# Designing an antibody Fv against a Thermococcus GINS protein

The target is a GINS family protein from an unclassified Thermococcus, part of the DNA replication machinery. The sequence may cover just one domain.

Target sequence: MSEPFVPVKFLVSVGDYKEGMMYLIEPEVAKVLWTVGAVEVIDEIGKMVGEVDRAVMEEKESEPLTELPKNLYERAEFWIWYTEEYIRRNSRRAPVDDINVRLAKLANLKKKLRTLRAIRLRKILTTAMLRPHSDGILARLTPEEAEVYEYLSTVVERWLG

Starting antibody Fv: VH: DVQLQQSGAELVRPGASVKLSCKASGYTSTDYAFHWVKQTPVHGLEWIGAIIKEPGILAYSQKFKGKATKTADKSSSTAYMELRSLTSEDSAVYYCTISGFNDYYIAYWGQGTLVTVSS VL: DIVMTQSPKSMSMSVGERVTLSCKASENINGGISWYQQKPEQSPKLLIYGDSDRHTGVPDRFTGSGSATDFTLTLSSVQAEDLADYYCGQDYRLRKTFGAGTKLELK

Computed backbone of the complex, before any changes:
Amino acid sequence: MSEPFVPVKFLVSVGDYKEGMMYLIEPEVAKVLWTVGAVEVIDEIGKMVGEVDRAVMEEKESEPLTELPKNLYERAEFWIWYTEEYIRRNSRRAPVDDINVRLAKLANLKKKLRTLRAIRLRKILTTAMLRPHSDGILARLTPEEAEVYEYLSTVVERWLG
Amino acid sequence: DVQLQQSGAELVRPGASVKLSCKASGYTSTDYAFHWVKQTPVHGLEWIGAIIKEPGILAYSQKFKGKATKTADKSSSTAYMELRSLTSEDSAVYYCTISGFNDYYIAYWGQGTLVTVSS
Amino acid sequence: DIVMTQSPKSMSMSVGERVTLSCKASENINGGISWYQQKPEQSPKLLIYGDSDRHTGVPDRFTGSGSATDFTLTLSSVQAEDLADYYCGQDYRLRKTFGAGTKLELK
């Protein structure tokens, strides 16, 4: 179960969550509850774009990998999912201007996220070449990045043999 | 396509409890929400609550809190609703209904279960 | 709760006449409305969802339309088998709410 980072307002009582109240809930639960109309999601894609942008800037200015904000990729992926689903469901009835604003924010988030992943990948590749299977990098990697690093470390060791 | 088979009519005394069942058949492996709806001549159609199959989330109307307890078999083509402390105001037809995970409208209704509470 | 207000309460018609039923939501429901037909001793049957989309097998004479809060079900030519109670209900939220119904009767 992921950490609860999705801000929602309950439109109906669900378990211990009370109608009319706001909570942070896990993204897996938020997806289900929003899909069925039990919650209103408090849209934070704009804040997410700002967070990723700052992470990109810090990563560019640092030689070693930076410590990313907690769960950054997971949170970004939730806001991508939410915005894509919102557009899919509301494209027929929502004002065109609202849809266009959401599309622009979505494109911006995806672009900045791709940039961040690319900068960090270059640093991961360099570390795998110079210090394969090092424990020193692991604290700064996401779980997904750690898997990539270990794979690349294996490839480097086989090549240099 | 989807068929909802509800348990049979119930004739019960005030103060008793009754457990209603609803079995879905003919549906695909998509996730579904089971809803329970009460129908009386006086109040019409009233939503009681829902069970969202995955991950087993229970939603309820405050009007029916404490009156109705909803459960589902985990595997689960069958939903249950227990009505407690029955009074004459609980006499009604109770429907189970189903909506798809991505189709939030109610497409399918069971045949209804008549509950009669008589002294 | 989103209150669904149906009108009229009942209507007497001759076969072949055009019928329009109204349903008003207490707030914007983004077209998340369904219409149901219920014949005596039967469960409700879905006719229209998403304000205007016909459910499978529903005749073309049934037409749904509406705006943010004001919705209609139109029957272009009433037939004897259409005599029933008709309900609207909102699907915008998980908690479903329904109108009080309109009874369609034969003159």

The site has a hydrophobic helix face (V29 to V36) ending in a turn at G37 and A38, a loop from L11 to E19, and an arginine-rich stretch from R88 to R93. Numbering is sequential along each chain, and residues labelled heavy-chain or light-chain are the antibody's.

All structures and binding outcomes here are computed, not measured. Each design adds one mutation to the incumbent, the best design so far.

## CDR-H3 and CDR-L3

Claim: heavy-chain F101Y and the starting design bind the target about equally. True or false?

Prediction: true. The phenylalanine rests against target V32 and T35, whereas tyrosine only grazes T35. That contact seems to cost little when weakened, and the starting design stays.

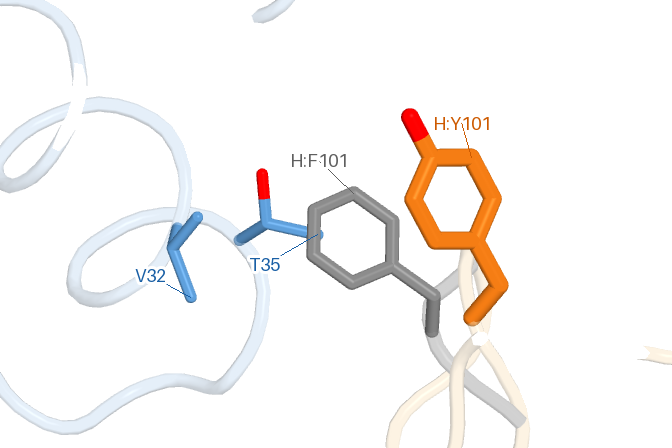
Heavy-chain F101Y near target V32 and T35, with the old side chain gray, the new one orange and target residues blue. In every panel, a dashed line is a polar contact in that particular model; a bond that most other predictions lack is treated as absent in the text.

What's the binding verdict on light-chain R95P?

Prediction: unfavorable, with weaker binding. The arginine lies against target V12 and forms a salt bridge with target E19. The proline design cannot be placed reliably, but losing the charge pair and constraining the backbone are both plausible causes.

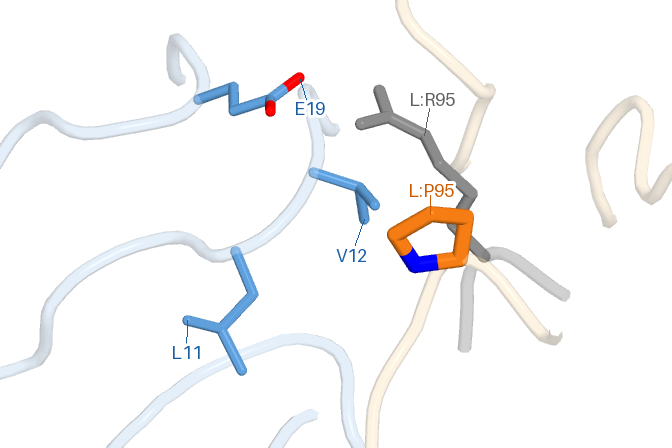
Light-chain R95P with target L11, V12 and E19.

Could heavy-chain I106R give the binder a tighter hold?

Prediction: yes, a tighter hold, and this design becomes the incumbent. Neither residue touches the target consistently, and heavy-chain I57 loses its contact with target L33. The contacts do not explain the gain, though an indirect effect on CDR-H3 shape is possible.

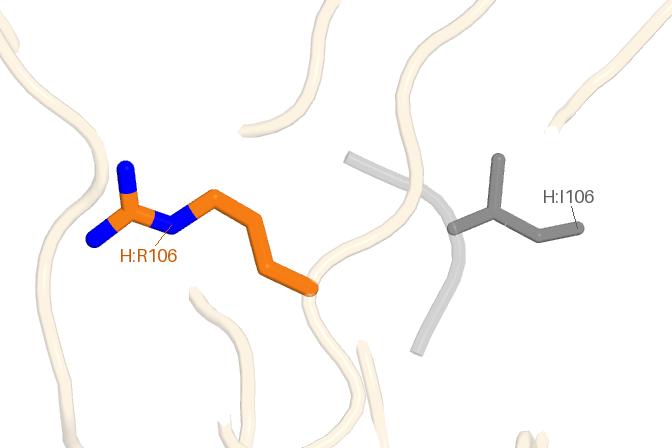
Heavy-chain I106R, with the old binder laid onto the new pose and no target residue near enough to draw.

Claim: light-chain R93W and the incumbent bind about equally. True or false?

Prediction: false; the variant binds worse. Both arginine and tryptophan lean on target L11, so no lost contact accounts for it. A rigid, bulky ring may fit here less well than a flexible, charged side chain.

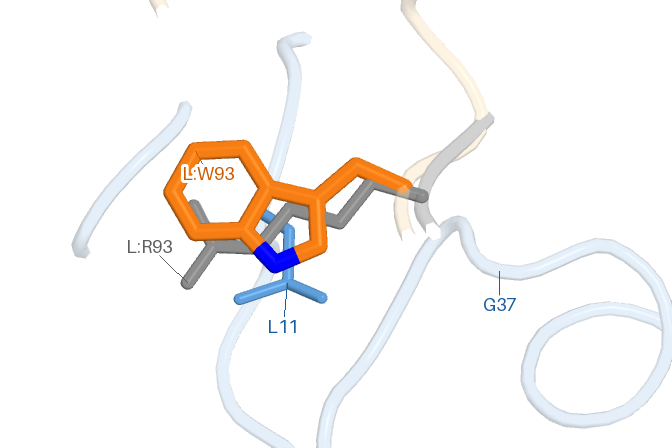
Light-chain R93W with target L11 and G37.

## CDR-H1

What's the binding verdict on heavy-chain A33P?

Prediction: indifferent, with no real change. Alanine just brushes target V36, while proline sits firmly against it. Elsewhere, heavy-chain I57 regains target L33, heavy-chain Y60 makes a backbone hydrogen bond with target S13, and light-chain N30 meets target R93. The extra contacts bring no advantage, so the mutation is not kept.

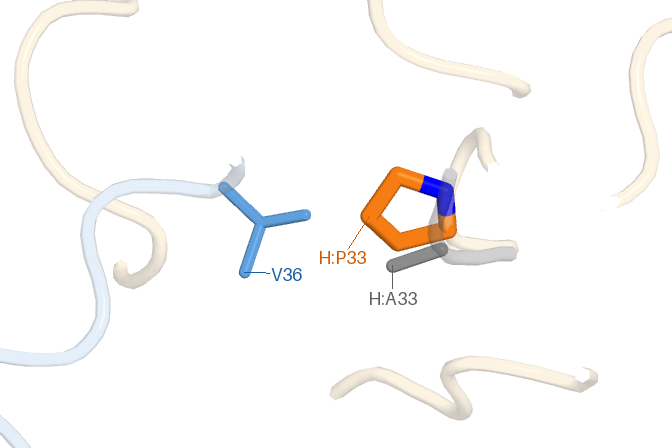
Heavy-chain A33P beside target V36.

Could heavy-chain D31F give the binder a tighter hold?

Prediction: no, the hold stays similar. Aspartate skims target V32, and phenylalanine finds no lasting partner, although light-chain S52 gains a hydrogen bond to target R92. This position probably lies too far toward the rim for a ring to help. The incumbent stands.

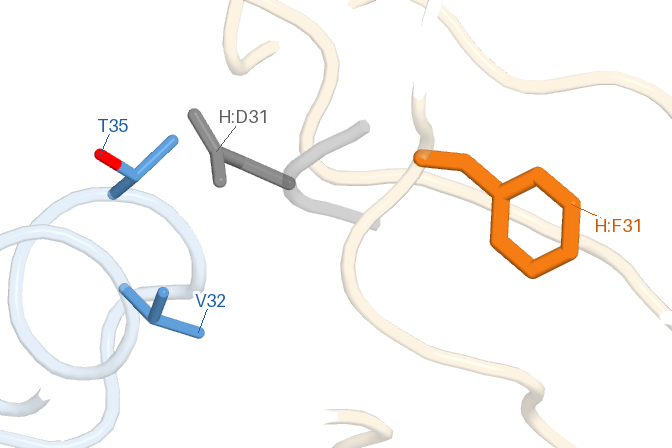
Heavy-chain D31F with target V32 and T35.

## Back to CDR-H3 and CDR-L3

Claim: heavy-chain F101Y, now combined with I106R, binds about as well as the incumbent. True or false?

Prediction: true, so the incumbent stays. Phenylalanine here contacts target T35, and tyrosine keeps no regular contact. Meanwhile heavy-chain I52 picks up target V14 and L33, which may offset the loss.

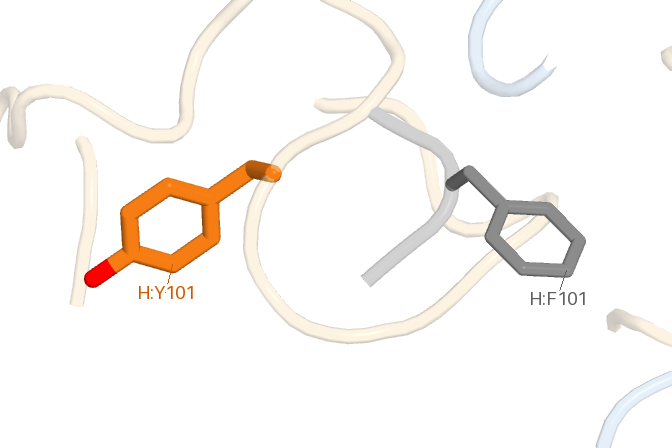
Heavy-chain F101Y, with the old binder laid onto the new pose and no target residue near enough to draw.

What's the binding verdict on heavy-chain Y105G?

Prediction: indifferent, and the mutation is not kept. Tyrosine lies against target R89, a contact that glycine gives up. Heavy-chain Y60 gains side-chain contact with target S13 and hydrogen bonds to the backbone of S13 and G15, while light-chain G50 loses its hydrogen bond to target R93. The ring appears dispensable.

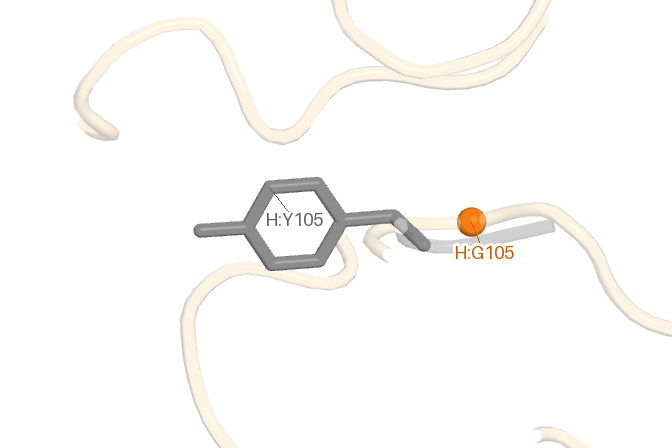
Heavy-chain Y105G, with the old binder laid onto the new pose and no target residue near enough to draw.

Could light-chain L94Q give the binder a tighter hold?

Prediction: no, a far looser hold. Leucine nestles among target V12, V36 and A38 and makes a backbone hydrogen bond with target G37. With glutamine, the complex has no dependable arrangement. A polar amide probably finds little in this greasy pocket to replace the water it must shed.

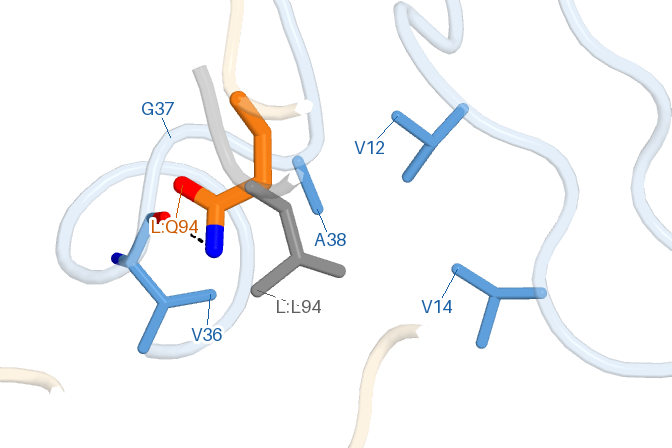
Light-chain L94Q with target V12, V14, V36, G37 and A38.

Claim: light-chain L94R and the incumbent bind about equally. True or false?

Prediction: false; the variant binds far worse. Leucine's hydrophobic fit is again given up, and the antibody's position becomes uncertain. Burying a long, charged side chain is generally costly. Together, the two replacements suggest that this pocket needs a nonpolar occupant.

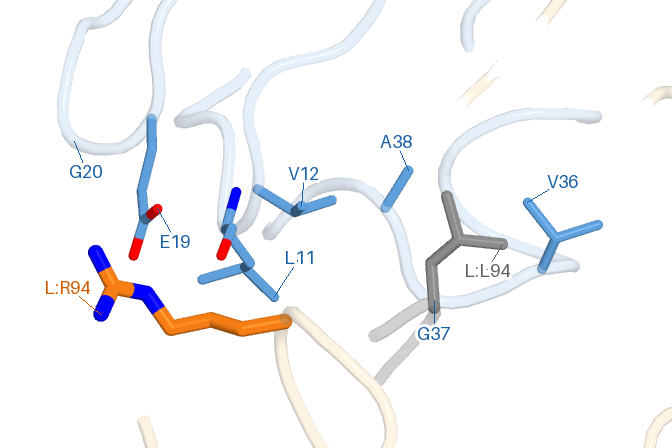
Light-chain L94R laid onto the earlier design's pose, with target residues including V12, V36, G37 and A38.

What's the binding verdict on heavy-chain Y105D?

Prediction: unfavorable, with weaker binding. Tyrosine's contact with target R89 disappears, and aspartate forms no stable salt bridge in its place. Since glycine loses the same contact without penalty, the cost probably comes from aspartate itself, perhaps through its charge or its effect on the loop.

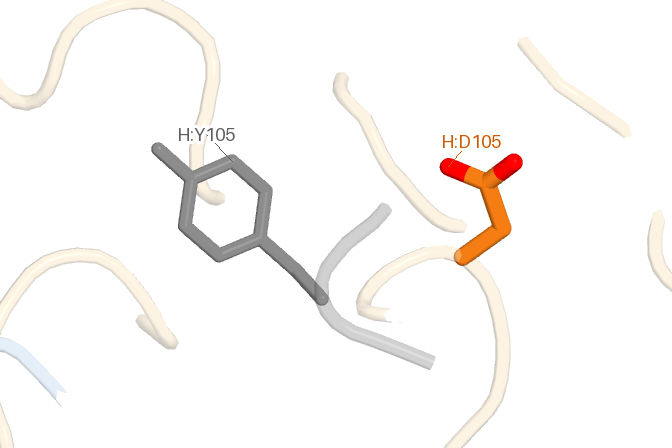
Heavy-chain Y105D, with the old binder laid onto the new pose and no target residue near enough to draw.

Could heavy-chain N102Y give the binder a tighter hold?

Prediction: no, a looser hold. Asparagine has no persistent target contact, and tyrosine only just reaches target R88. That leaves the drop unexplained, though the larger residue might disturb CDR-H3.

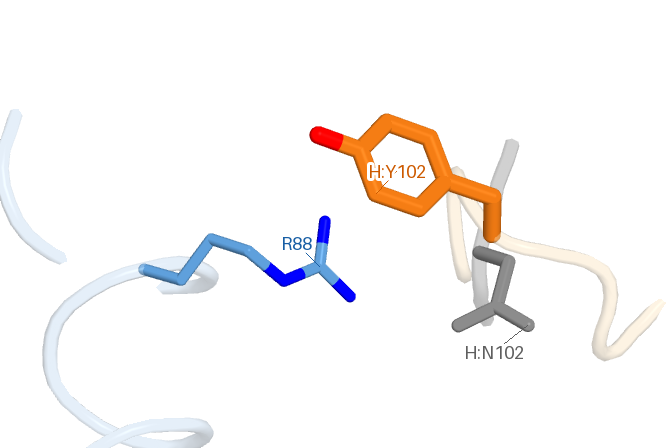
Heavy-chain N102Y near target R88.

## CDR-H2

Claim: heavy-chain P55L and the incumbent bind about equally. True or false?

Prediction: false; the variant binds better and becomes the incumbent. Proline meets only target V29, while leucine spreads across V29, V32 and L33. Its longer, branched side chain likely covers more of the hydrophobic helix face, shielding it from water.

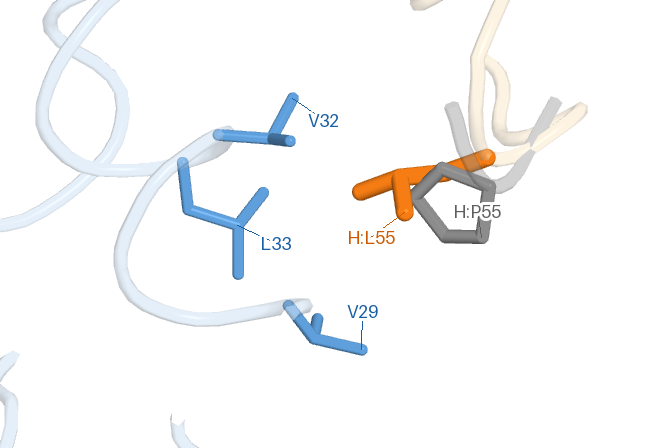
Heavy-chain P55L with target V29, V32 and L33.

What's the binding verdict on heavy-chain L58E?

Prediction: favorable, with stronger binding, so this design takes over as the incumbent. Both residues make the same backbone hydrogen bond with target G15, and glutamate adds no salt bridge. Nearby, heavy-chain Y60 gains contact with target S13 and a hydrogen bond to the G15 backbone, and light-chain L94 settles against target G37. The benefit may be indirect, though similar Y60 contacts accompany Y105G without an overall gain.

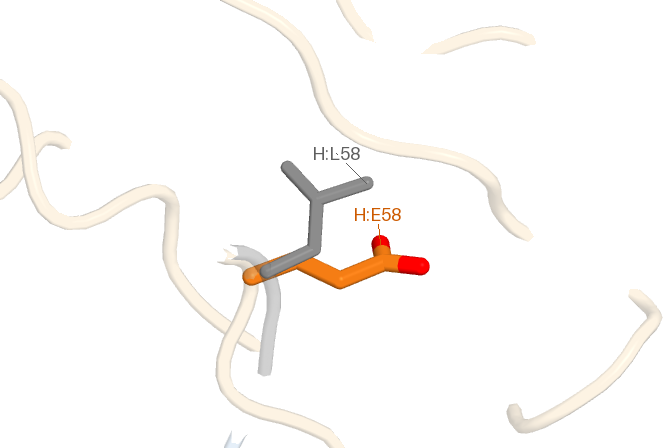
Heavy-chain L58E, with no target residue near enough to draw.

Could heavy-chain I57M give the binder a tighter hold?

Prediction: no, the hold stays similar. Isoleucine touches target V14, and methionine keeps that contact while extending to target Y17. Either hydrophobic side chain seems to serve, and the incumbent remains.

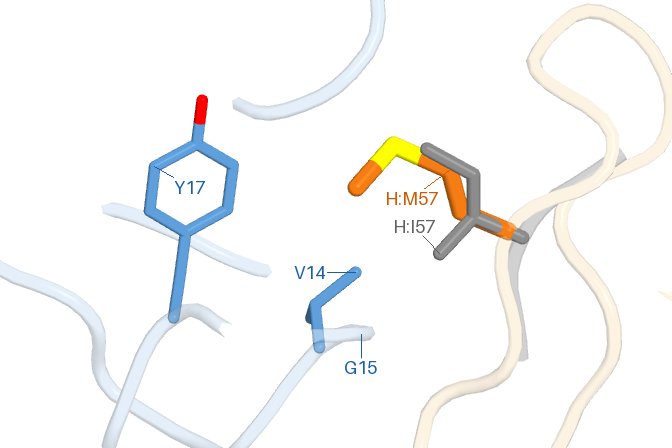
Heavy-chain I57M with target V14, G15 and Y17.

## The whole interface

The best design carries heavy-chain I106R, P55L and L58E. It is predicted to bind far better than the starting design, and its interface is modelled with confidence.

Final sequence: VH: DVQLQQSGAELVRPGASVKLSCKASGYTSTDYAFHWVKQTPVHGLEWIGAIIKELGIEAYSQKFKGKATKTADKSSSTAYMELRSLTSEDSAVYYCTISGFNDYYRAYWGQGTLVTVSS VL: DIVMTQSPKSMSMSVGERVTLSCKASENINGGISWYQQKPEQSPKLLIYGDSDRHTGVPDRFTGSGSATDFTLTLSSVQAEDLADYYCGQDYRLRKTFGAGTKLELK

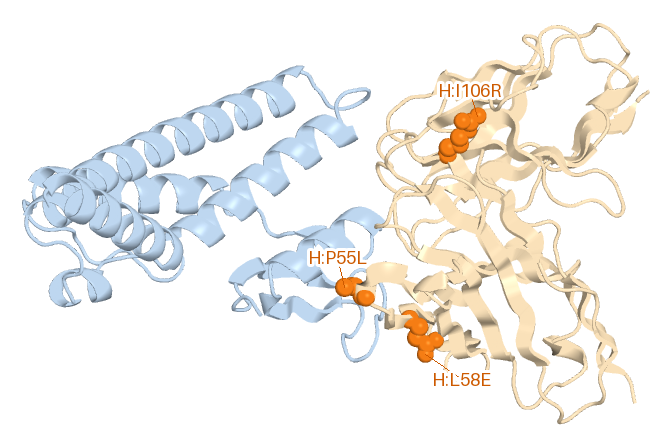
The final complex, with the target pale blue, the binder pale orange and side chains that differ from the start as orange spheres.

What does this target want from a binder?

The predictions favor hydrophobic side chains at two places: leucine at light-chain 94, in the pocket of target V12, V36 and A38, and leucine at heavy-chain 55, across target V29, V32 and L33. They also favor keeping light-chain R95, which pairs with target E19, and light-chain R93, beside target L11. Heavy-chain R106 and E58 are preferred for less clear reasons, and heavy-chain 57 accepts isoleucine or methionine.

In the final model, heavy-chain E58 and Y60 hydrogen-bond to the backbone of the target loop, while light-chain D51 and D53 form salt bridges with target R93 and R92, respectively. Y60 and the two aspartates are never mutated, so their importance is untested.

The predictions argue most strongly against polar or charged residues at light-chain 94. They also disfavor proline at light-chain 95, tryptophan at light-chain 93, tyrosine at heavy-chain 102 and aspartate at heavy-chain 105.